# Interface mutations in a nanobody designed against a tapeworm dynein light chain

The target was a dynein light chain from Eucestoda. The site examined comprised a helical surface and the strand bordering it.

Target sequence: MPHQKAVVKTTDMPDDMQQFVVEVAFAAIKTGADNQGIASYVRDAVRHEYPGNWHCIVGTNFGSEVIHGKRGLIFFKLDKHGILLFRTV

Starting nanobody (VHH) sequence: EVQLVESGGGLVQPGGSLRLSCAASGFLHYKVWPSWVRQAPGKGLEWVAVISSAARMKDYVDSVKGRFTISRDNAKKSLYLQMNSLRAEDTAVYYCARWHWSQKHHRMRALVRGQGTLVTVSS

Co-folded model of the target and the binder:
């Protein structure tokens, strides 16, 4: 519970933005939601705090390639959950 | 650094209610995700509830869902936990804490700063 592993794999976000996103995703996982619910929760939280059109994908094993806005990309893992969050214009 | 002081604990019978408060004595940064954690006798810390900075997101451990309500008042720098339908297993020292991501250690951590407030649920 309090010792869940959280590792950022790729990002262009500043540290404080990364902090917010990772902690929001932790809260989303704690709701017990499935991957779709986690993605919706994270996207909704981020769009209320940061401008832009946000998109979120959650899974355990996937590849991705996206075009994203400046300081608008993060991919990280919380235990087995891979979380891709990115912003377009 | 923020110093947190818990209050509102006490002795209550099963089915009763208590309202816990947590007062911050410093600046509560809007990105801090304040939470309630508890420690039952002889047990480790258990996460109980968390609330986002804007109070739009709230979450609870399954065992308290529907019975406990977390809330915050940012103007008063205060965090609350309304506890209803209390059960003997809710007996614990309750702490307000924040959860933060330790980037260096790649882990989520609970940061507990106060002495806590004791809740005893007993006949």
């Amino acid at each position: 519970m309090p010792h869940q592993k959280a590792v950022v794999k790729t990002t262009d976000m500043p540290d404080d933005m990364q902090q917010f996103v990772v902690e929001v995703a932790f809260a989303a996982i704690k709701t017990g939601a499935d991957n779709q619910g986690i993605a919706s929760y994270v996207r909704d939280a981020v769009r209320h705090e940061y401008p832009g059109n946000w998109h979120c994908i959650v899974g355990t094993n996937f590849g991705s390639e996206v075009i994203h806005g400046k300081r608008g990309l993060i991919f990280f893992k919380l235990d087995k959950h891979g979380i891709l969050l990115f912003r377009t214009v | 650094e923020v110093q947190l002081v818990e209050s509102g604990g006490g002795l209550v019978q099963p089915g009763g209610s208590l309202r816990l408060s947590c007062a911050a004595s410093g600046f509560l940064h809007y990105k801090v995700w304040p939470s309630w954690v508890r420690q039952a006798p002889g047990k480790g810390l258990e996460w109980v509830a968390v609330i986002s900075s804007a109070a739009r997101m709230k979450d609870y451990v399954d065992s308290v869902k529907g019975r406990f309500t977390i809330s915050r008042d940012n103007a008063k720098k205060s965090l609350y936990l309304q506890m209803n339908s209390l059960r003997a297993e809710d007996t614990a020292v309750y702490y307000c804490a924040r959860w933060h991501w330790s980037q260096k250690h790649h882990r989520m951590r609970a940061l507990v700063r106060g002495q806590g407030t004791l809740v005893t649920v007993s006949s």

All structures and binding effects described here were computed, not measured. Residues are numbered sequentially along each chain, without an antibody scheme. Each trial mutated the best binder so far, called the baseline. The starting design had no reliably predicted pose on the target.

## CDR3 and CDR2

In trial 1, the Y30H/H106Y/R107S variant was predicted to bind worse than the baseline. Neither design could be placed with confidence, so no contact explained the cost of these CDR1 and CDR3 mutations.

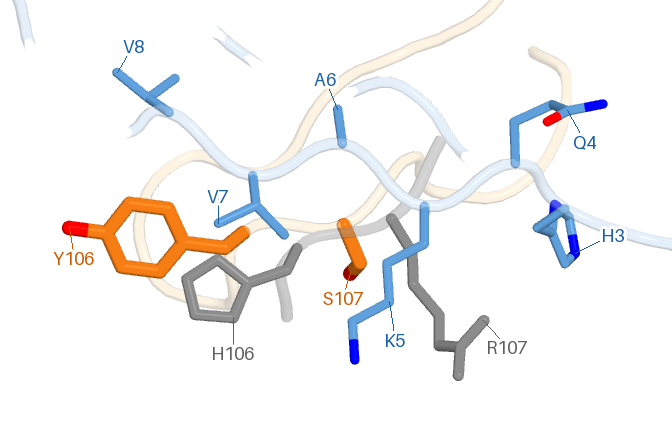
H106Y and R107S beside target residues H3 to V8, with old side chains gray, new ones orange and target residues blue. Throughout, dashed lines are the polar contacts of just the one model drawn; the text counts only contacts that most of the models share.

H100L/W101Y (trial 2) was of interest because it left predicted binding about the same. Leucine and tyrosine at these adjacent CDR3 positions did not settle the pose, and neither was kept.

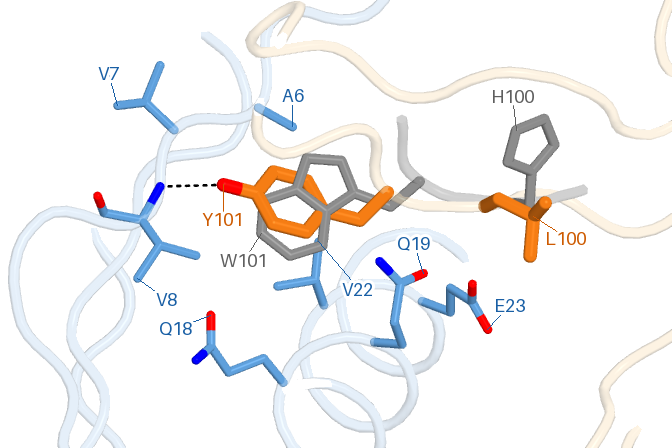
H100L and W101Y near target A6, V8, Q19, V22 and E23.

The computed effect of M57L (trial 3) on binding was neutral. This conservative hydrophobic exchange in CDR2 left the pose uncertain and was set aside.

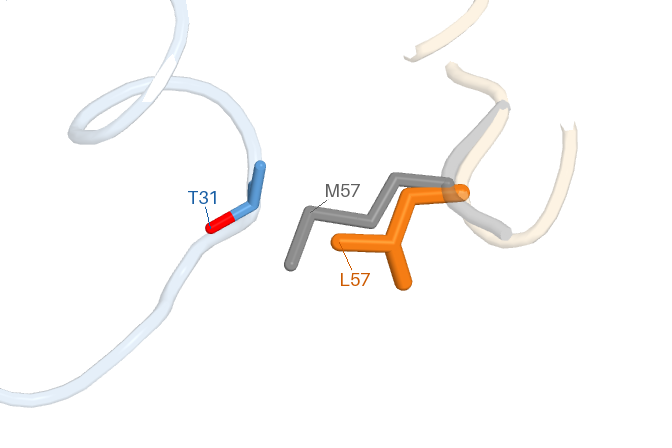
M57L near target T31, with the old binder laid onto the new pose.

In trial 4, the W101Y variant was predicted to bind about as well as the baseline. It did acquire a defined pose, with Y101 lying against target A6, V8, Q19 and V22 and its backbone hydrogen-bonded to target Q19 and E23. These contacts brought no clear gain, so the starting design remained the baseline.

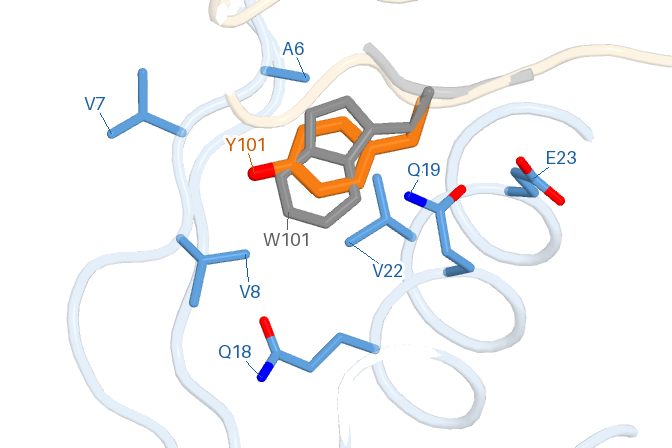
W101Y among target A6, V8, Q19, V22 and E23.

R56Y/M108G (trial 5) merited attention because it impaired predicted binding. It removed a positive charge from CDR2 and a hydrophobic side chain from CDR3, but without a dependable pose the loss had no structural explanation.

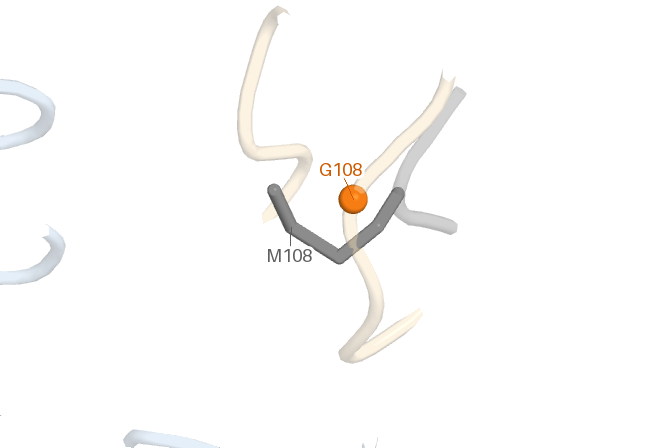
M108G, with the old binder laid onto the new pose and no target residue close enough to draw.

The predicted effect of W101Y/R107G/R109I (trial 6) on binding was positive. Y101 rested on target A6, Q19, V22 and E23. G107 and I109 formed main-chain hydrogen bonds with target A6 and Q4, respectively, and the isoleucine met target Q4 and F26.

CDR3 thus paired with the target strand, an arrangement that β-branched isoleucine generally suits. Since W101Y alone had been neutral, one or both arginine replacements probably contributed. All three mutations were carried forward.

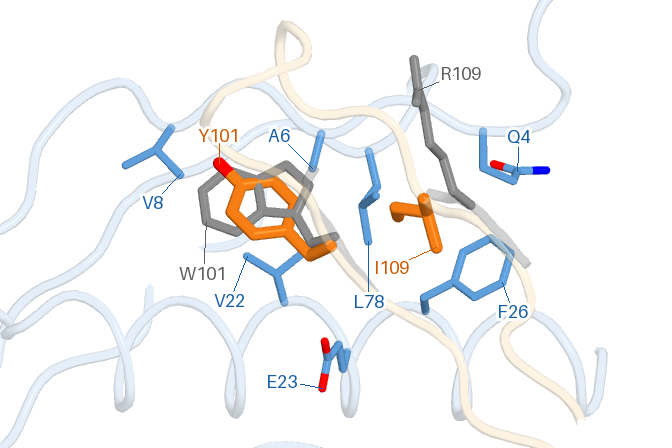
W101Y and R109I with target Q4, A6, V22, E23 and F26.

## CDR1 and CDR3 on the helical surface

In trial 7, the Y30E/K31F/H106D variant roughly matched the baseline in modelled binding and was not kept. In CDR3, D106 formed a salt bridge with target K5. In CDR1, V32 gained contact with target F20, but E30 sat near the like charge of target E23. F31 also lost the lysine's packing against target F20 and E49 and its hydrogen bond to target Y50. Gains and losses may have cancelled.

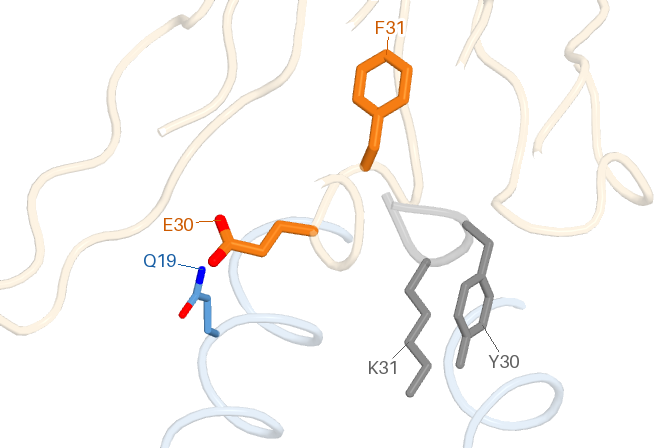
Y30E and K31F near target Q19, with the old binder laid onto the new pose.

W99L (trial 8) was informative because it severely impaired predicted binding. W99, in CDR3, had rested against target F26, whereas the leucine variant could not be placed reliably. The smaller side chain probably could not replace the broad indole surface.

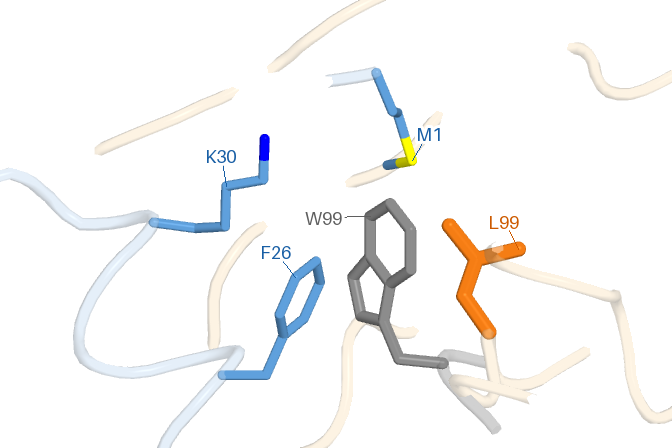
W99L near target M1, F26 and K30.

The computed effect of S102Q (trial 9) on binding was positive, and it joined the baseline. Neither residue made steady contact with the target, which suggested an indirect effect on CDR3 conformation. Framework L45 and W47 gained contact with target M1 and T31, respectively, and H100 hydrogen-bonded to target E23, while Q103 lost its hydrogen bond to target Q18.

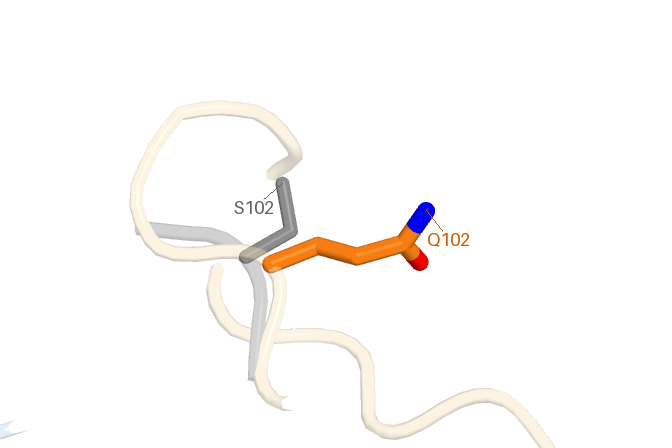
S102Q, with no target residue close enough to draw.

In trial 10, the W99L/Q102K variant was predicted to bind far worse than the baseline. W99 had lain against target F26 and K30, and the pose again became uncertain. The earlier W99L result made the missing tryptophan the likely cause, although Q102K was not tested separately.

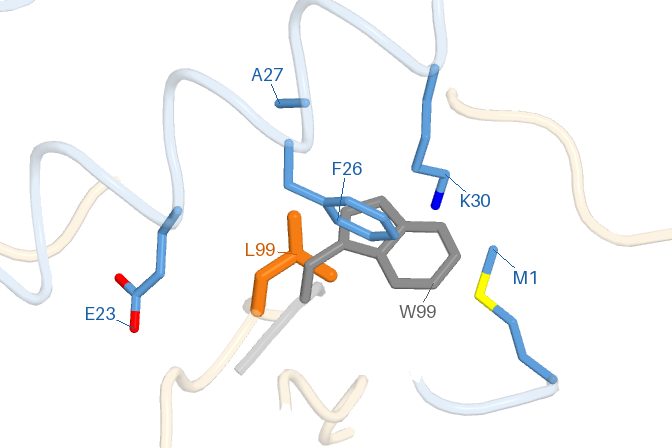
W99L near target E23, F26, A27 and K30.

W33L/Q103L (trial 11) deserved a look because it weakened predicted binding. W33, in CDR1, had covered a hydrophobic patch formed by target V24, A27, Y41 and A45, of which leucine reached only V24. L103 still touched target D15 but could not reproduce the glutamine's hydrogen bond to its backbone, and binder L45 lost contact with target M1. Either mutation could have been responsible.

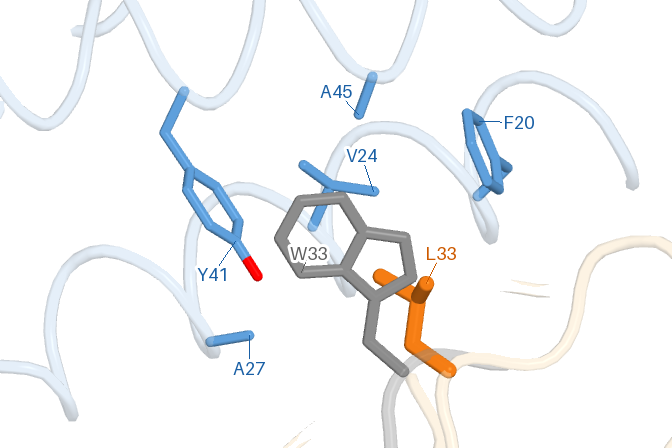
W33L facing target F20, V24, A27, Y41 and A45.

## CDR3 beside target D15 and Q19

The predicted effect of Q103H (trial 12) on binding was negative. Glutamine had rested on target D15 and hydrogen-bonded to its backbone, whereas histidine only grazed target D15 and Q18. The Y101 backbone also lost its bond to target Q19. A new hydrogen bond between binder R56 and target H48 apparently did not compensate.

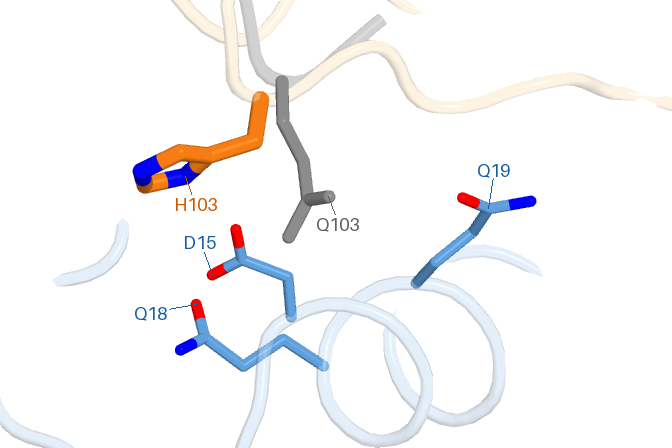
Q103H beside target D15, Q18 and Q19.

In trial 13, the Y101S/Q103Y variant was predicted to bind far better than the baseline, and replaced it. S101 gave up the tyrosine's packing but hydrogen-bonded to target Q19 through both backbone and side chain. Y103 only brushed target D15.

The pose shifted, bringing W33 against target F20 and E23, with a backbone hydrogen bond to the latter. Binder W47, W99 and H100 lost interactions with target T31, K30 and E23, respectively. The small serine may have let the nanobody seat more favorably, although this trial did not separate the two mutations.

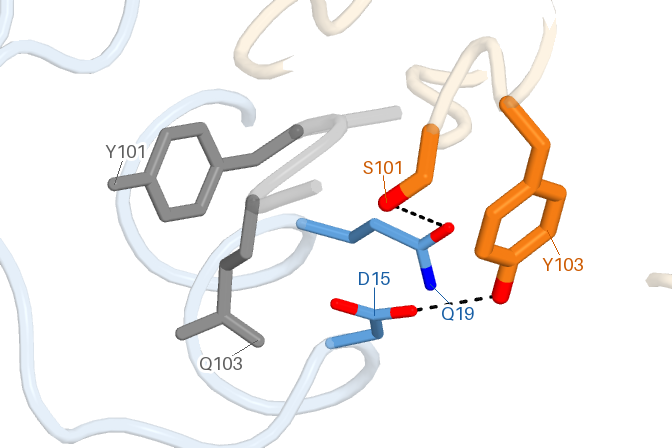
Y101S and Q103Y near target D15 and Q19, with the old binder laid onto the new pose.

## The surface around target E23

W99R (trial 14) was notable because it greatly impaired predicted binding. In the shifted baseline, W99 lay between strand and helix, contacting target Q4, K5, V22, E23, F26 and L78, with its backbone hydrogen-bonded to E23. The arginine variant had no dependable pose, plausibly because a flexible, charged side chain suited this partly hydrophobic site poorly.

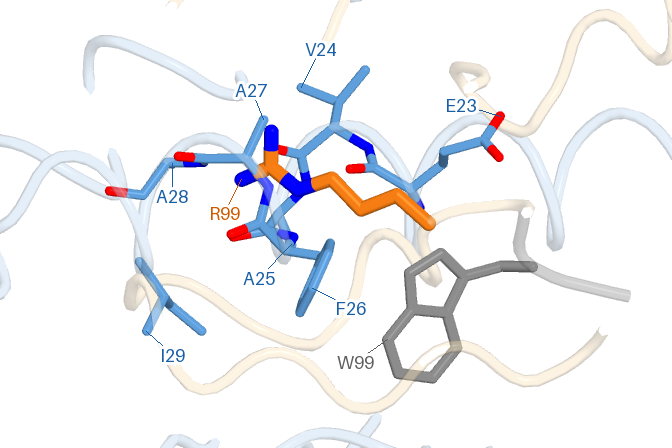
W99R beside target E23 to I29, with the variant laid onto the earlier pose.

The computed effect of H100N/A110P (trial 15) on binding was strongly negative. H100 had leaned on target Q19 and A110 had skimmed target Q4 and K5, but the variant could not be placed confidently. Proline may have distorted the CDR3 segment running along the target strand, though loss of the histidine could also have mattered.

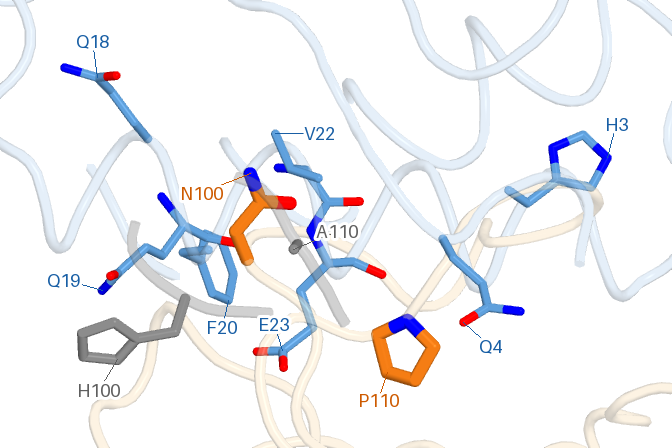
H100N and A110P near target H3, Q4, Q19 and E23, with the variant laid onto the earlier pose.

In trial 16, the W99L variant was predicted to bind far worse than the baseline. Without the indole between target Q4, V22, F26 and L78, no reliable pose remained. Since both leucine and arginine fared badly, the position appeared to need tryptophan's size and shape, beyond mere hydrophobicity or length.

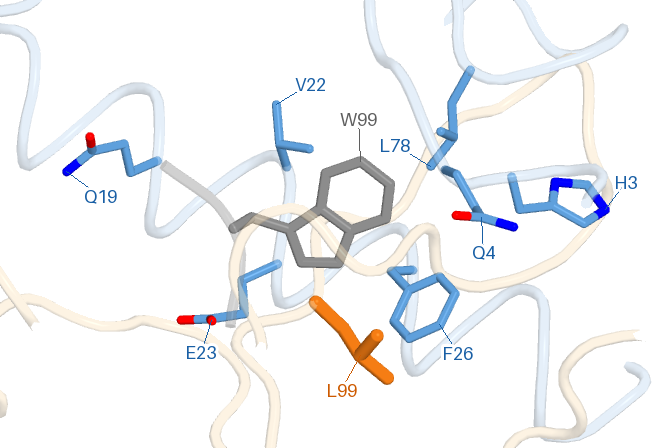
W99L near target Q4, V22, F26 and L78, with the variant laid onto the earlier pose.

S101Y (trial 17) was of interest because it sharply reduced predicted binding. Tyrosine regained its packing against target A6, Q19, V22 and E23, but the pose shifted, separating W33 from target E23 and W47 from target F26. Restored contacts with target K30 and T31 evidently did not make up for this. Because Y103 was retained, the trial isolated the value of serine in this background and suggested that bulk at 101 displaced better contacts elsewhere.

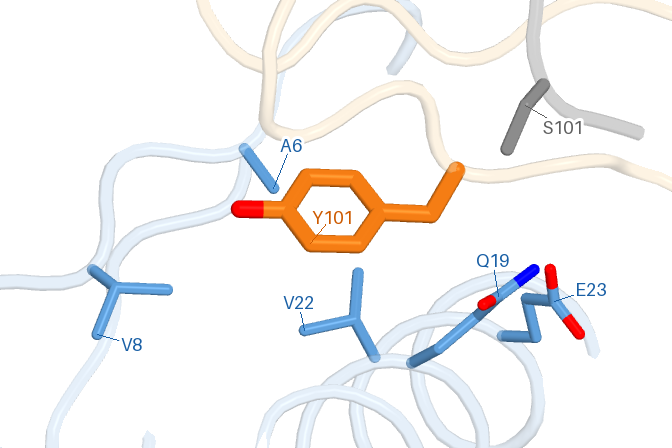
S101Y near target A6, V8, Q19, V22 and E23, with the old binder laid onto the new pose.

The predicted effect of V32R/S52L/S101Y (trial 18) on binding was negative. R32 in CDR1 reached target D16, Q19 and F20, L52 in CDR2 met target E23 and V24, and Y101 lay against target D15 and Q19. CDR2 gained further contacts, but W33 lost those with target F20 and E23, and the serine's side-chain bond to target Q19 disappeared. These losses seemed to outweigh the added packing.

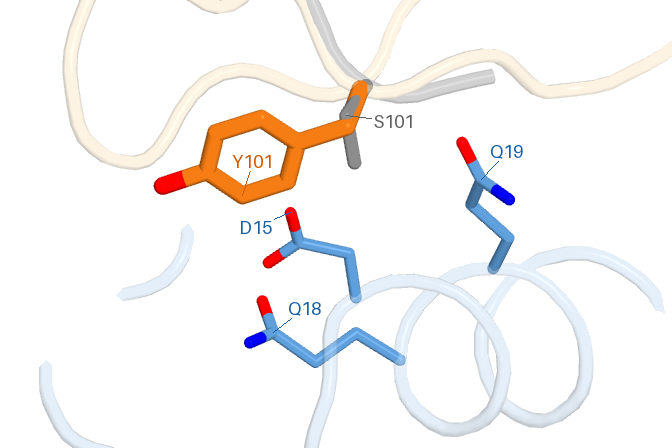
S101Y beside target D15, Q18 and Q19.

In trial 19, the W33L variant was predicted to bind far worse than the baseline. W33 had spanned target F20, E23, V24, A27, Y41 and A45, and its replacement left the pose undefined. Leucine was probably too small to cover this broad helical patch.

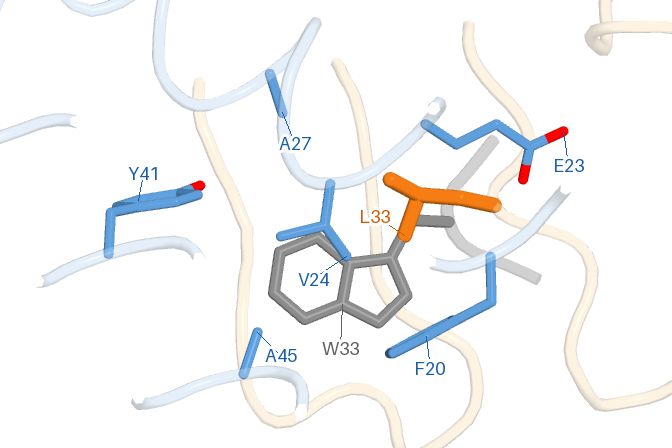
W33L facing target F20, E23, V24, A27, Y41 and A45.

## The assembled interface

The best design came from trial 13 and carried W101S/S102Q/Q103Y/R107G/R109I relative to the start. It was predicted to bind far better than the starting nanobody, with moderate confidence in the modelled interface.

Final sequence: EVQLVESGGGLVQPGGSLRLSCAASGFLHYKVWPSWVRQAPGKGLEWVAVISSAARMKDYVDSVKGRFTISRDNAKKSLYLQMNSLRAEDTAVYYCARWHSQYKHHGMIALVRGQGTLVTVSS

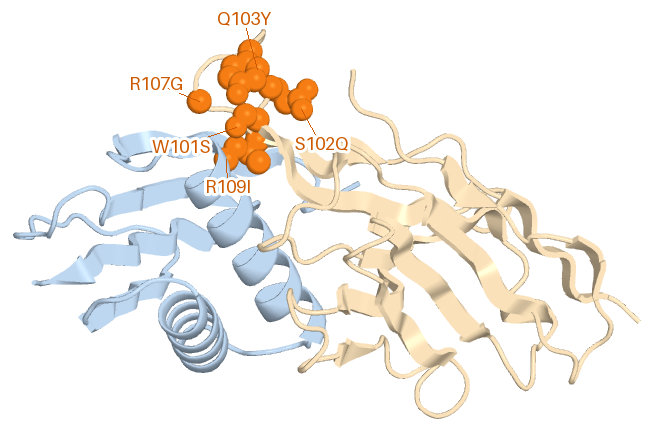
The final complex, with the target pale blue, the binder pale orange and side chains that differ from the start as orange spheres.

The predictions favored a binder anchored by two large aromatic side chains: W33 on the helical patch around target V24, A27 and Y41, and W99 beside target V22, F26 and L78. In the final model, CDR3 also paired with the target strand, the backbones of G107, I109 and L111 bonding to target V8, A6 and Q4, respectively, in a register shifted from that of trial 6. The aliphatic side chains of I109 and L111 met target V22 and F26, while framework W47 covered target F26 and K30.

At binder position 101, the predictions preferred a small polar serine bonded to target Q19, and at 102 a glutamine that seemed to act indirectly. They disfavored leucine at either anchor, arginine at 99, tyrosine at 101 in the final background, and the H100N/A110P pair. Added contacts were not predicted to help when they came at the expense of those made by W33.